# Reshaping a nanobody against chorismate mutase AroH

Our target was chorismate mutase AroH: MVRGIRGAITVEEDTPEAIHQATRELLLKMLEANGIQSHEELAAIIFTVTEDLCSAFPAEAARQIGMHRVPLLSAREVPVPGSLPRVIRVLALWNADVPQEAVKHVYLREAVRLRPDLESAQ

The starting nanobody, numbered sequentially along its chain, was: QLQLVESGGGLVQAGGSMRLSCAASGSISNYIMGWHRQAPGKQRELVAAILEGFTYYDDSVKGRFTISRDNTKNTVYLQMNSLKVEDTAVYYCARDDLSKSGYDYWGQGTQVTVSS

Computed backbone of the complex, before any changes:
């Protein structure tokens, strides 16, 4: 059974180190929150970045934590005017037999504004 | 409160090896554990992190250092090989707090000195 895990984090500046550090932080928190112990539990990870982040692929952060066999895709986020800037979003596809509503989604830094349980969430 | 106690530091010649241990007073299973270091006059930096089978290494130590854990002993290790003078620092163990960003539980540190 496949479950979707959502994550998002903001980045202070458009540099490779800042993008990779933020993405590593987010990925590790997503794994920790859901008790994921092996990259074999992940079917794929999709990353999006807002237009103001172009210095590095966030997917490289997954390789930096050992996800060499997990399919990774980096993409551009839809550029809706007025949306939160410098955001990395993650959708992880997880092979798990838990209910979808029991999955722990992770929103860090200013991306807490994107949580679905907030009235103003995107 | 969780307590973390580092051990295994000391003096070692360049090119040598050393193993640090971090004993936790509580469970480390399914928590992000990290080793940080602080050289004199520099900011504390993340050296390595581990979450179960996922590991991260700073580029300066990749291929030389290995982080590992023993959940039954609530202990995290840092095996340091091919040590360089630049590795001289106080090494700190840390555990991530799931309710907060970053590492919220820190050990007292252990000194590692690499002589030429």
């Amino acid at each position: 059974m496949v479950r979707g895990i959502r994550g998002a984090i903001t980045v202070e500046e458009d540099t490779p180190e800042a993008i990779h550090q933020a993405t590593r932080e987010l990925l590790l928190k997503m794994l920790e929150a859901n008790g994921i112990q092996s990259h074999e539990e992940l079917a794929a990870i999709i990353f999006t970045v807002t237009e103001d982040l172009c210095s590095a692929f966030p997917a490289e952060a997954a390789r930096q934590i050992g996800m060499h066999r997990v399919p990774l895709l980096s993409a551009r986020e839809v550029p809706v005017p007025g949306s939160l800037p410098r955001v990395i979003r993650v959708l992880a596809l997880w092979n798990a037999d838990v209910p979808q509503e029991a999955v722990k989604h992770v929103y860090l830094r200013e991306a807490v504004r994107l949580r679905p349980d907030l009235e103003s969430a995107q | 409160q969780l307590q973390l106690v580092e051990s295994g530091g000391g003096l070692v010649q360049a090119g040598g090896s050393m193993r640090l241990s971090c004993a936790a007073s509580g469970s480390i299973s399914n928590y992000i554990m990290g080793w940080h270091r602080q050289a004199p006059g520099k900011q504390r930096e993340l050296v390595a992190a581990i979450l179960e089978g996922f590991t991260y290494y700073d580029d300066s130590v990749k291929g030389r250092f290995t982080i590992s854990r023993d959940n039954t002993k609530n202990t995290v290790y840092l095996q340091m090989n091919s040590l360089k003078v630049e590795d001289t620092a106080v090494y700190y163990c840390a555990r991530d707090d799931l309710s907060k960003s970053g590492y919220d539980y820190w050990g007292q540190g252990t000194q590692v000195t690499v002589s030429s």

Every structure and binding outcome here was predicted by computer, not measured.

## CDR1 and CDR2 around target L28 and L31

The first mutant, I32Y+F54Y, underperformed the starting design badly in silico. In CDR1, I32 had rested on the target's helical residues L28, K29 and E32. In CDR2, F54 had nestled among target L31, I36, Q37, S38, H39 and M67. Both tyrosines added bulk and a hydroxyl near hydrophobic side chains, and no reliable binding mode emerged.

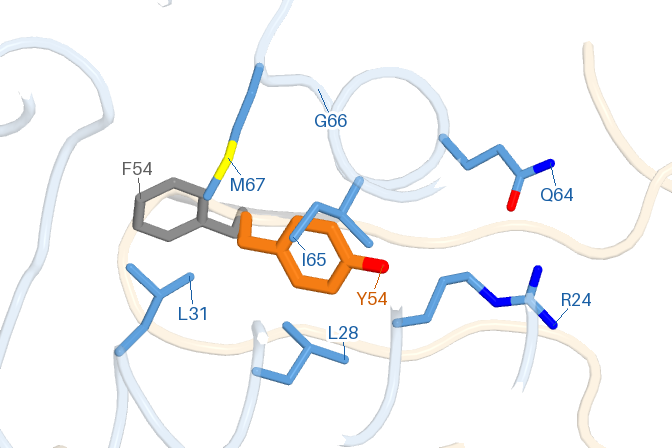
F54Y is overlaid on the earlier pose, with the old side chain gray, the new one orange and target residues, including L31 and M67, blue. In every panel, a dashed line is a polar contact in that particular model; the text follows the consensus of the predictions, so the two can differ.

I32T+F54L was also expected to hurt greatly. This time both side chains shrank, and the nanobody again had no dependable placement. Threonine may have covered target L28 poorly, or leucine may have failed to replace the flat ring.

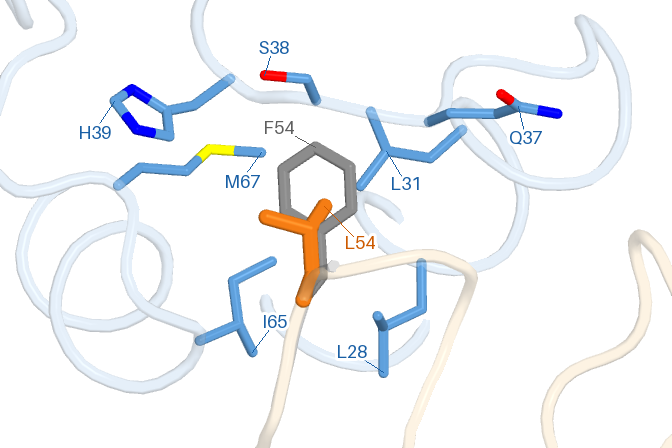
F54L is overlaid on the earlier pose near target L31, H39 and M67.

F54V+T55S fell far below the start in silico. Binder T55 had only grazed target Q64, I65 and G66, so losing the ring was the likelier cause, though the mutant's complex was too uncertain to tell.

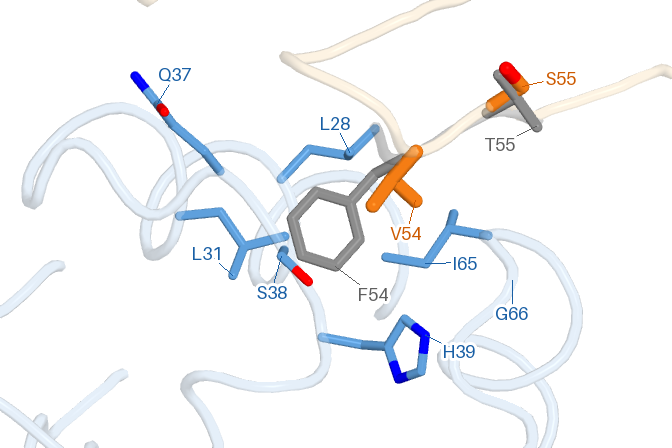
F54V+T55S is overlaid on the earlier pose near target L31, H39 and I65.

L51I+L98V brought a large predicted loss as well. In CDR2, L51 had lain against target L28, L31 and E32, while L98 in CDR3 met target E32. The replacements stayed hydrophobic but branched closer to the backbone. No convincing complex remained, suggesting that shape mattered.

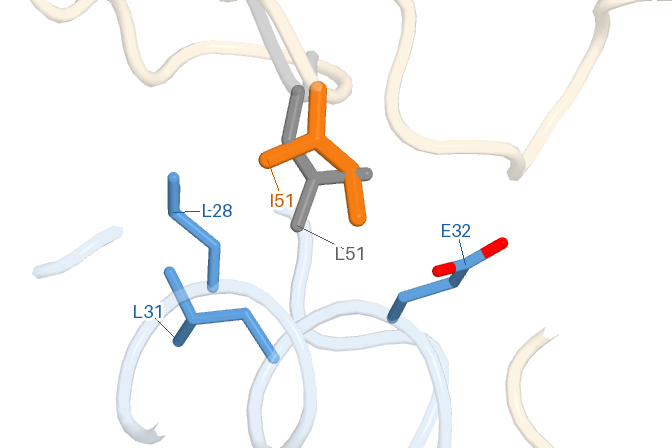
L51I appears beside target L28, L31 and E32.

G53A+G102N outperformed the start in silico, and both mutations were carried forward. In CDR2, A53 kept glycine's main-chain hydrogen bond to target Q37 and added a backbone hydrogen bond to target H39. In CDR3, G102 had brushed target K29, and N102 brushed E25 too. Replacing flexible glycines may have steadied the loops, but neither mutation was tried alone.

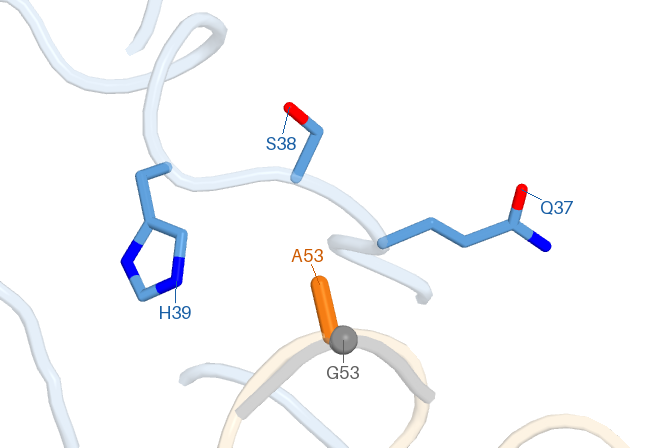
G53A appears beside target Q37, S38 and H39.

Against this new best design so far, N30I+L51V was expected to hurt severely. Isoleucine could not supply the hydrogen bond from N30 in CDR1 to target Q37, and valine shortened position 51's reach toward the helix. Either might explain why the placement became unreliable.

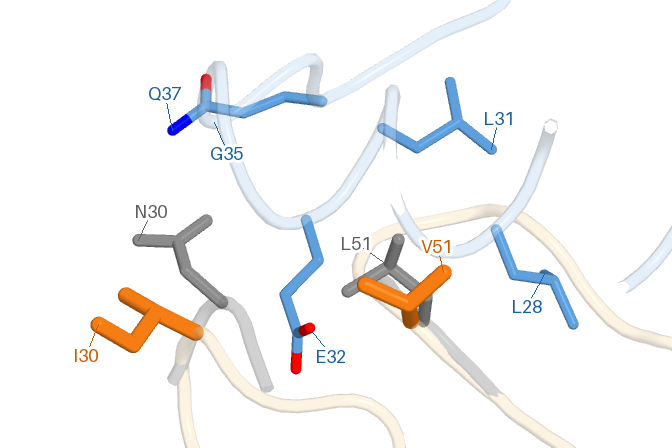
N30I+L51V is shown with target L28, L31, E32 and Q37.

L51N+T55S underperformed by a wide computed margin, leaving no trustworthy complex. A polar amide probably made a poor substitute for leucine against target L28 and L31, although the serine could have contributed.

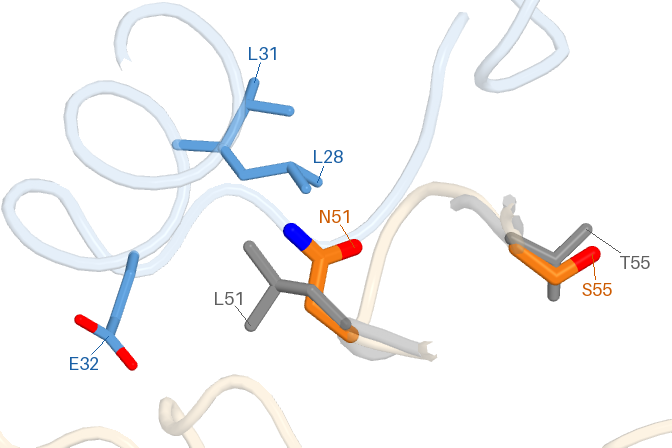
L51N+T55S is overlaid on the earlier pose near target L28, L31 and E32.

I32L, on its own, was expected to hurt. Leucine kept the contact with target L28 and the backbone hydrogen bond to E32, but no longer pressed against K29 or E32. A backbone hydrogen bond gained between binder K100 and target K29 did not compensate. Because the two residues are isomers, isoleucine's shape apparently suited this helix better.

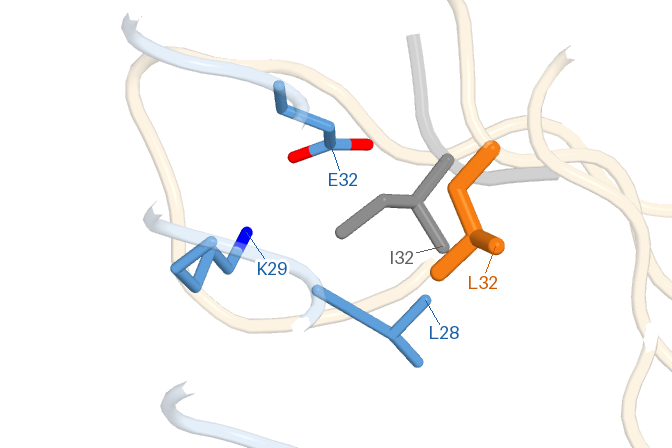
I32L appears beside target L28, K29 and E32.

With I32Y+N102R, the design underperformed heavily in silico and could not be placed with confidence. Tyrosine may have crowded isoleucine's spot on the helix, while arginine would have brought positive charge near target K29 as well as E25.

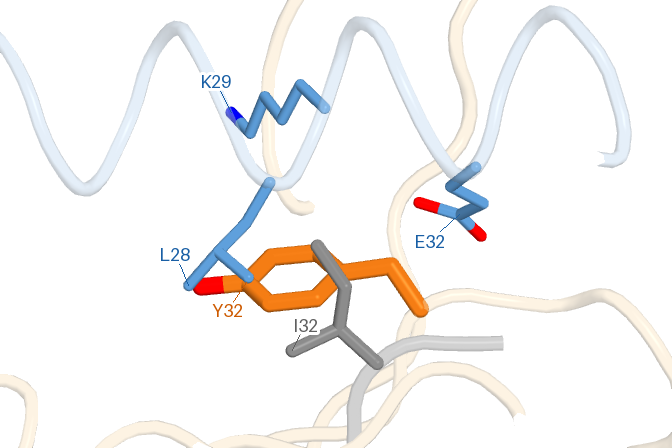
I32Y is shown with target L28, K29 and E32.

## The target's loops and the rim of the interface

E52L+F54H was expected to hurt a great deal. In CDR2, E52 had leaned on target Q37, and leucine removed its charge. Histidine kept a ring at 54, but a smaller, more polar one, perhaps ill suited to target L31 and M67. The model was too uncertain to show new contacts.

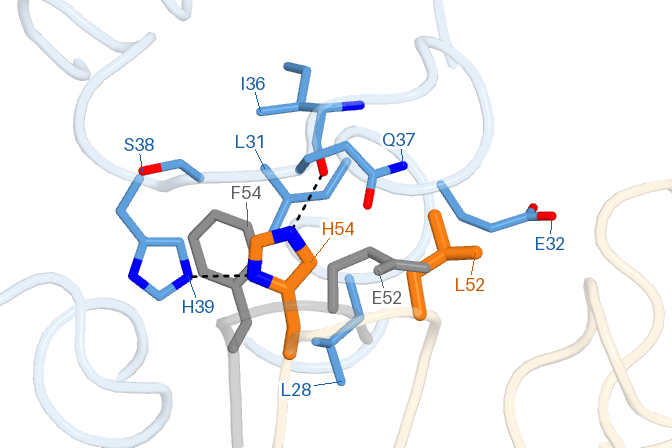
E52L+F54H appears near target L31, I36, Q37 and H39.

A53Q+T55E came out about level in silico and was not kept. Binder Q53 traded backbone hydrogen bonds to target Q37 and H39 for a hydrogen bond and close contact with S38. Binder E55 turned a glancing contact into a main-chain hydrogen bond with target I65. Gains and losses may have cancelled.

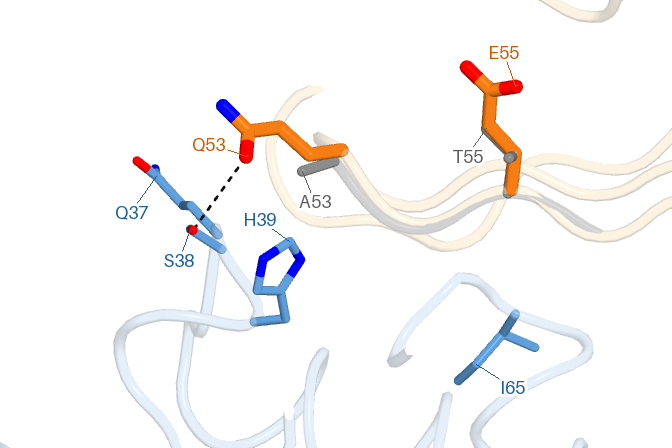
A53Q+T55E is shown with target Q37, S38, H39 and I65.

Y31K outperformed the best design so far in silico and was retained. This CDR1 position only skimmed target E32 before and after, so the contacts did not explain the gain. Longer-range attraction between lysine and that glutamate was one possibility.

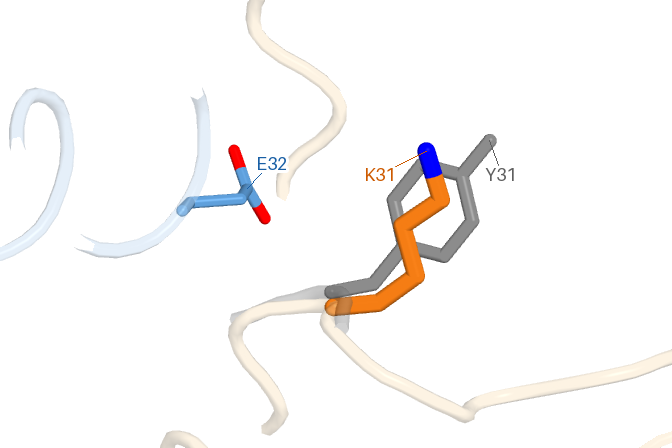
Y31K appears near target E32.

E52N+Y56F was expected to help further, and both mutations stayed. Binder N52 remained against target Q37 and added a hydrogen bond to the backbone of I36, a natural role for an amide beside a loop. Also in CDR2, F56 kept tyrosine's contacts with target R24 and Q64 without the hydroxyl.

The neighbours adjusted too. Binder N30 moved its hydrogen bond from target Q37 to the backbone of E32, binder A53 settled against target S38, and binder F54 lost contact with target Q37. The credit could not be divided between the mutations.

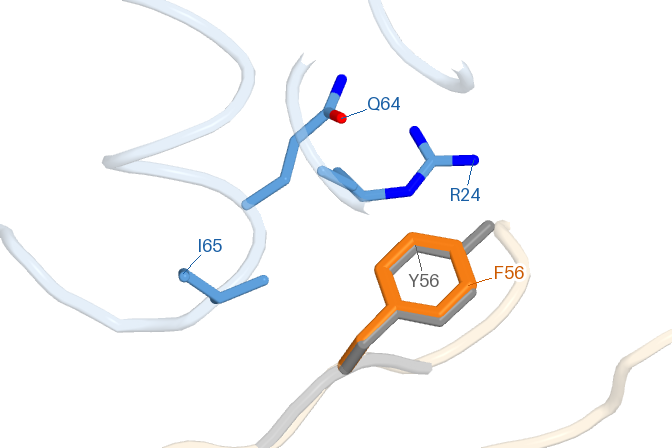
Y56F appears beside target R24, Q64 and I65.

D96T+D97N, in CDR3, made little predicted difference and was set aside. Binder D96 had formed a salt bridge with target K29 while sitting near the like-charged E32. Threonine gave up both, and binder N97 drew closer to target K29 than aspartate had. Relieved repulsion and the new contact may have offset the lost attraction.

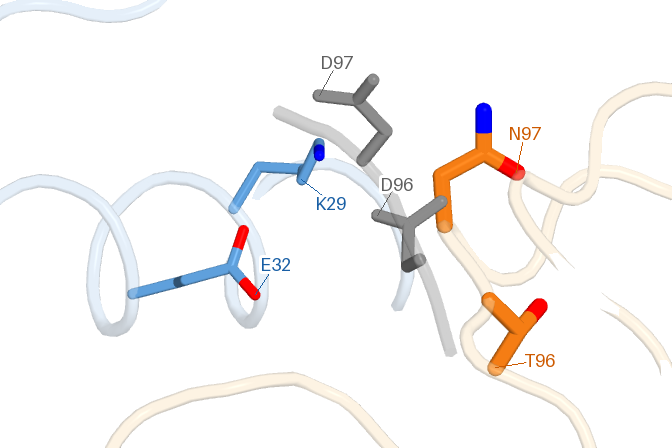
D96T+D97N is shown with target K29 and E32.

T55R roughly matched the best design so far in silico, so threonine remained. Both residues bonded to target I65 through the main chain, which may be why a long, charged side chain changed so little.

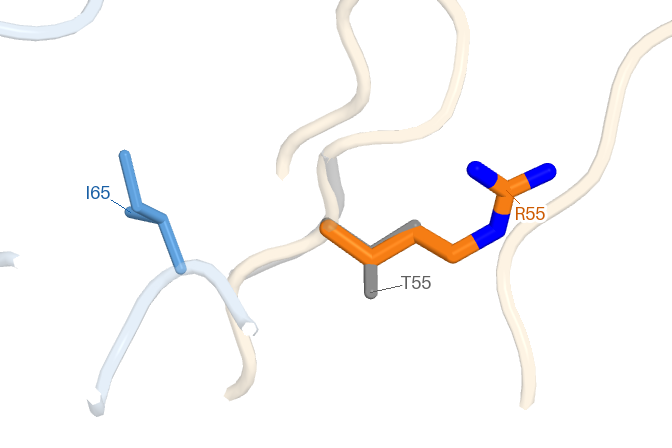
T55R appears beside target I65.

## The helix face at target K29 and E32

I32R+K100E underperformed sharply in silico. Binder R32 still reached target L28, but lost isoleucine's other contacts and put positive charge beside target K29. In CDR3, E100 lost the backbone hydrogen bond to that same lysine and made no lasting contact, despite its complementary charge. Repulsion and lost contacts were both plausible causes.

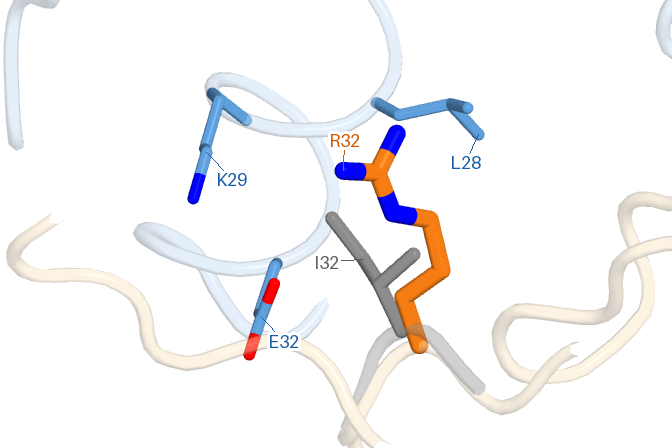
I32R is shown with target L28, K29 and E32.

L51Y+S101Y was expected to hurt substantially. Binder Y51 hydrogen-bonded to the backbones of target L31 and I36 and lay against L31, E32 and I36, but gave up L28. Binder N30 switched its hydrogen bond back to target Q37, and Y101 in CDR3 lost serine's faint contacts with target E25 and K29. The new hydrogen bonds may have been poor compensation for leucine's fit.

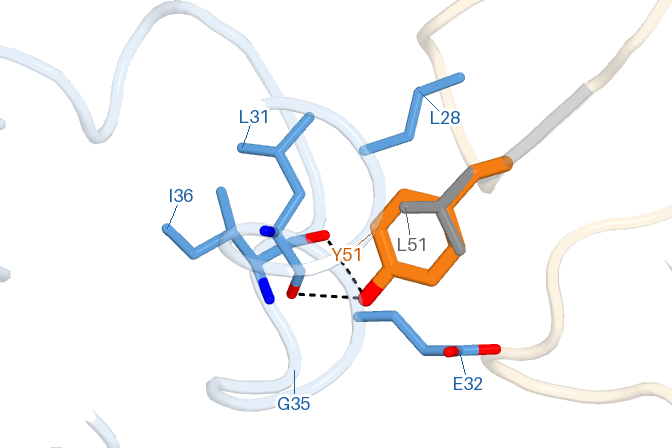
L51Y appears among target L28, L31, E32 and I36.

## The whole interface

The best design overall carried Y31K+E52N+G53A+Y56F+G102N. It far outperformed the start in silico, with a confidently predicted interface.

Its sequence was: QLQLVESGGGLVQAGGSMRLSCAASGSISNKIMGWHRQAPGKQRELVAAILNAFTFYDDSVKGRFTISRDNTKNTVYLQMNSLKVEDTAVYYCARDDLSKSNYDYWGQGTQVTVSS

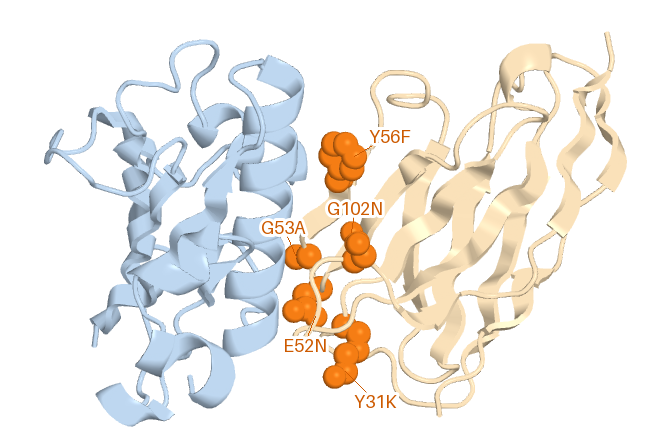
The final complex shows the target in pale blue and the binder in pale orange, with side chains changed from the start as orange spheres.

So what did this target want? The predictions favored a hydrophobic core on the binder: isoleucine at 32 and leucine at 51 against the helix bearing target L28 and L31, and phenylalanine at 54 among target L31, I36, H39 and M67. Every mutant that altered this trio underperformed in silico, though only I32L isolated a single position.

Around that core, they favored lysine at 31, a hydrogen-bonding asparagine at 52 together with phenylalanine at 56, and alanine at 53 together with asparagine at 102. Binder N30 and the backbones of positions 53, 55 and 100 supplied further hydrogen bonds, while the side chain at 55 and the salt bridge at 96 looked negotiable.

The predictions argued against resizing or rebranching the core, making it more polar, or placing positive charge directly against target K29. They favored keeping its fit and tuning the residues around it.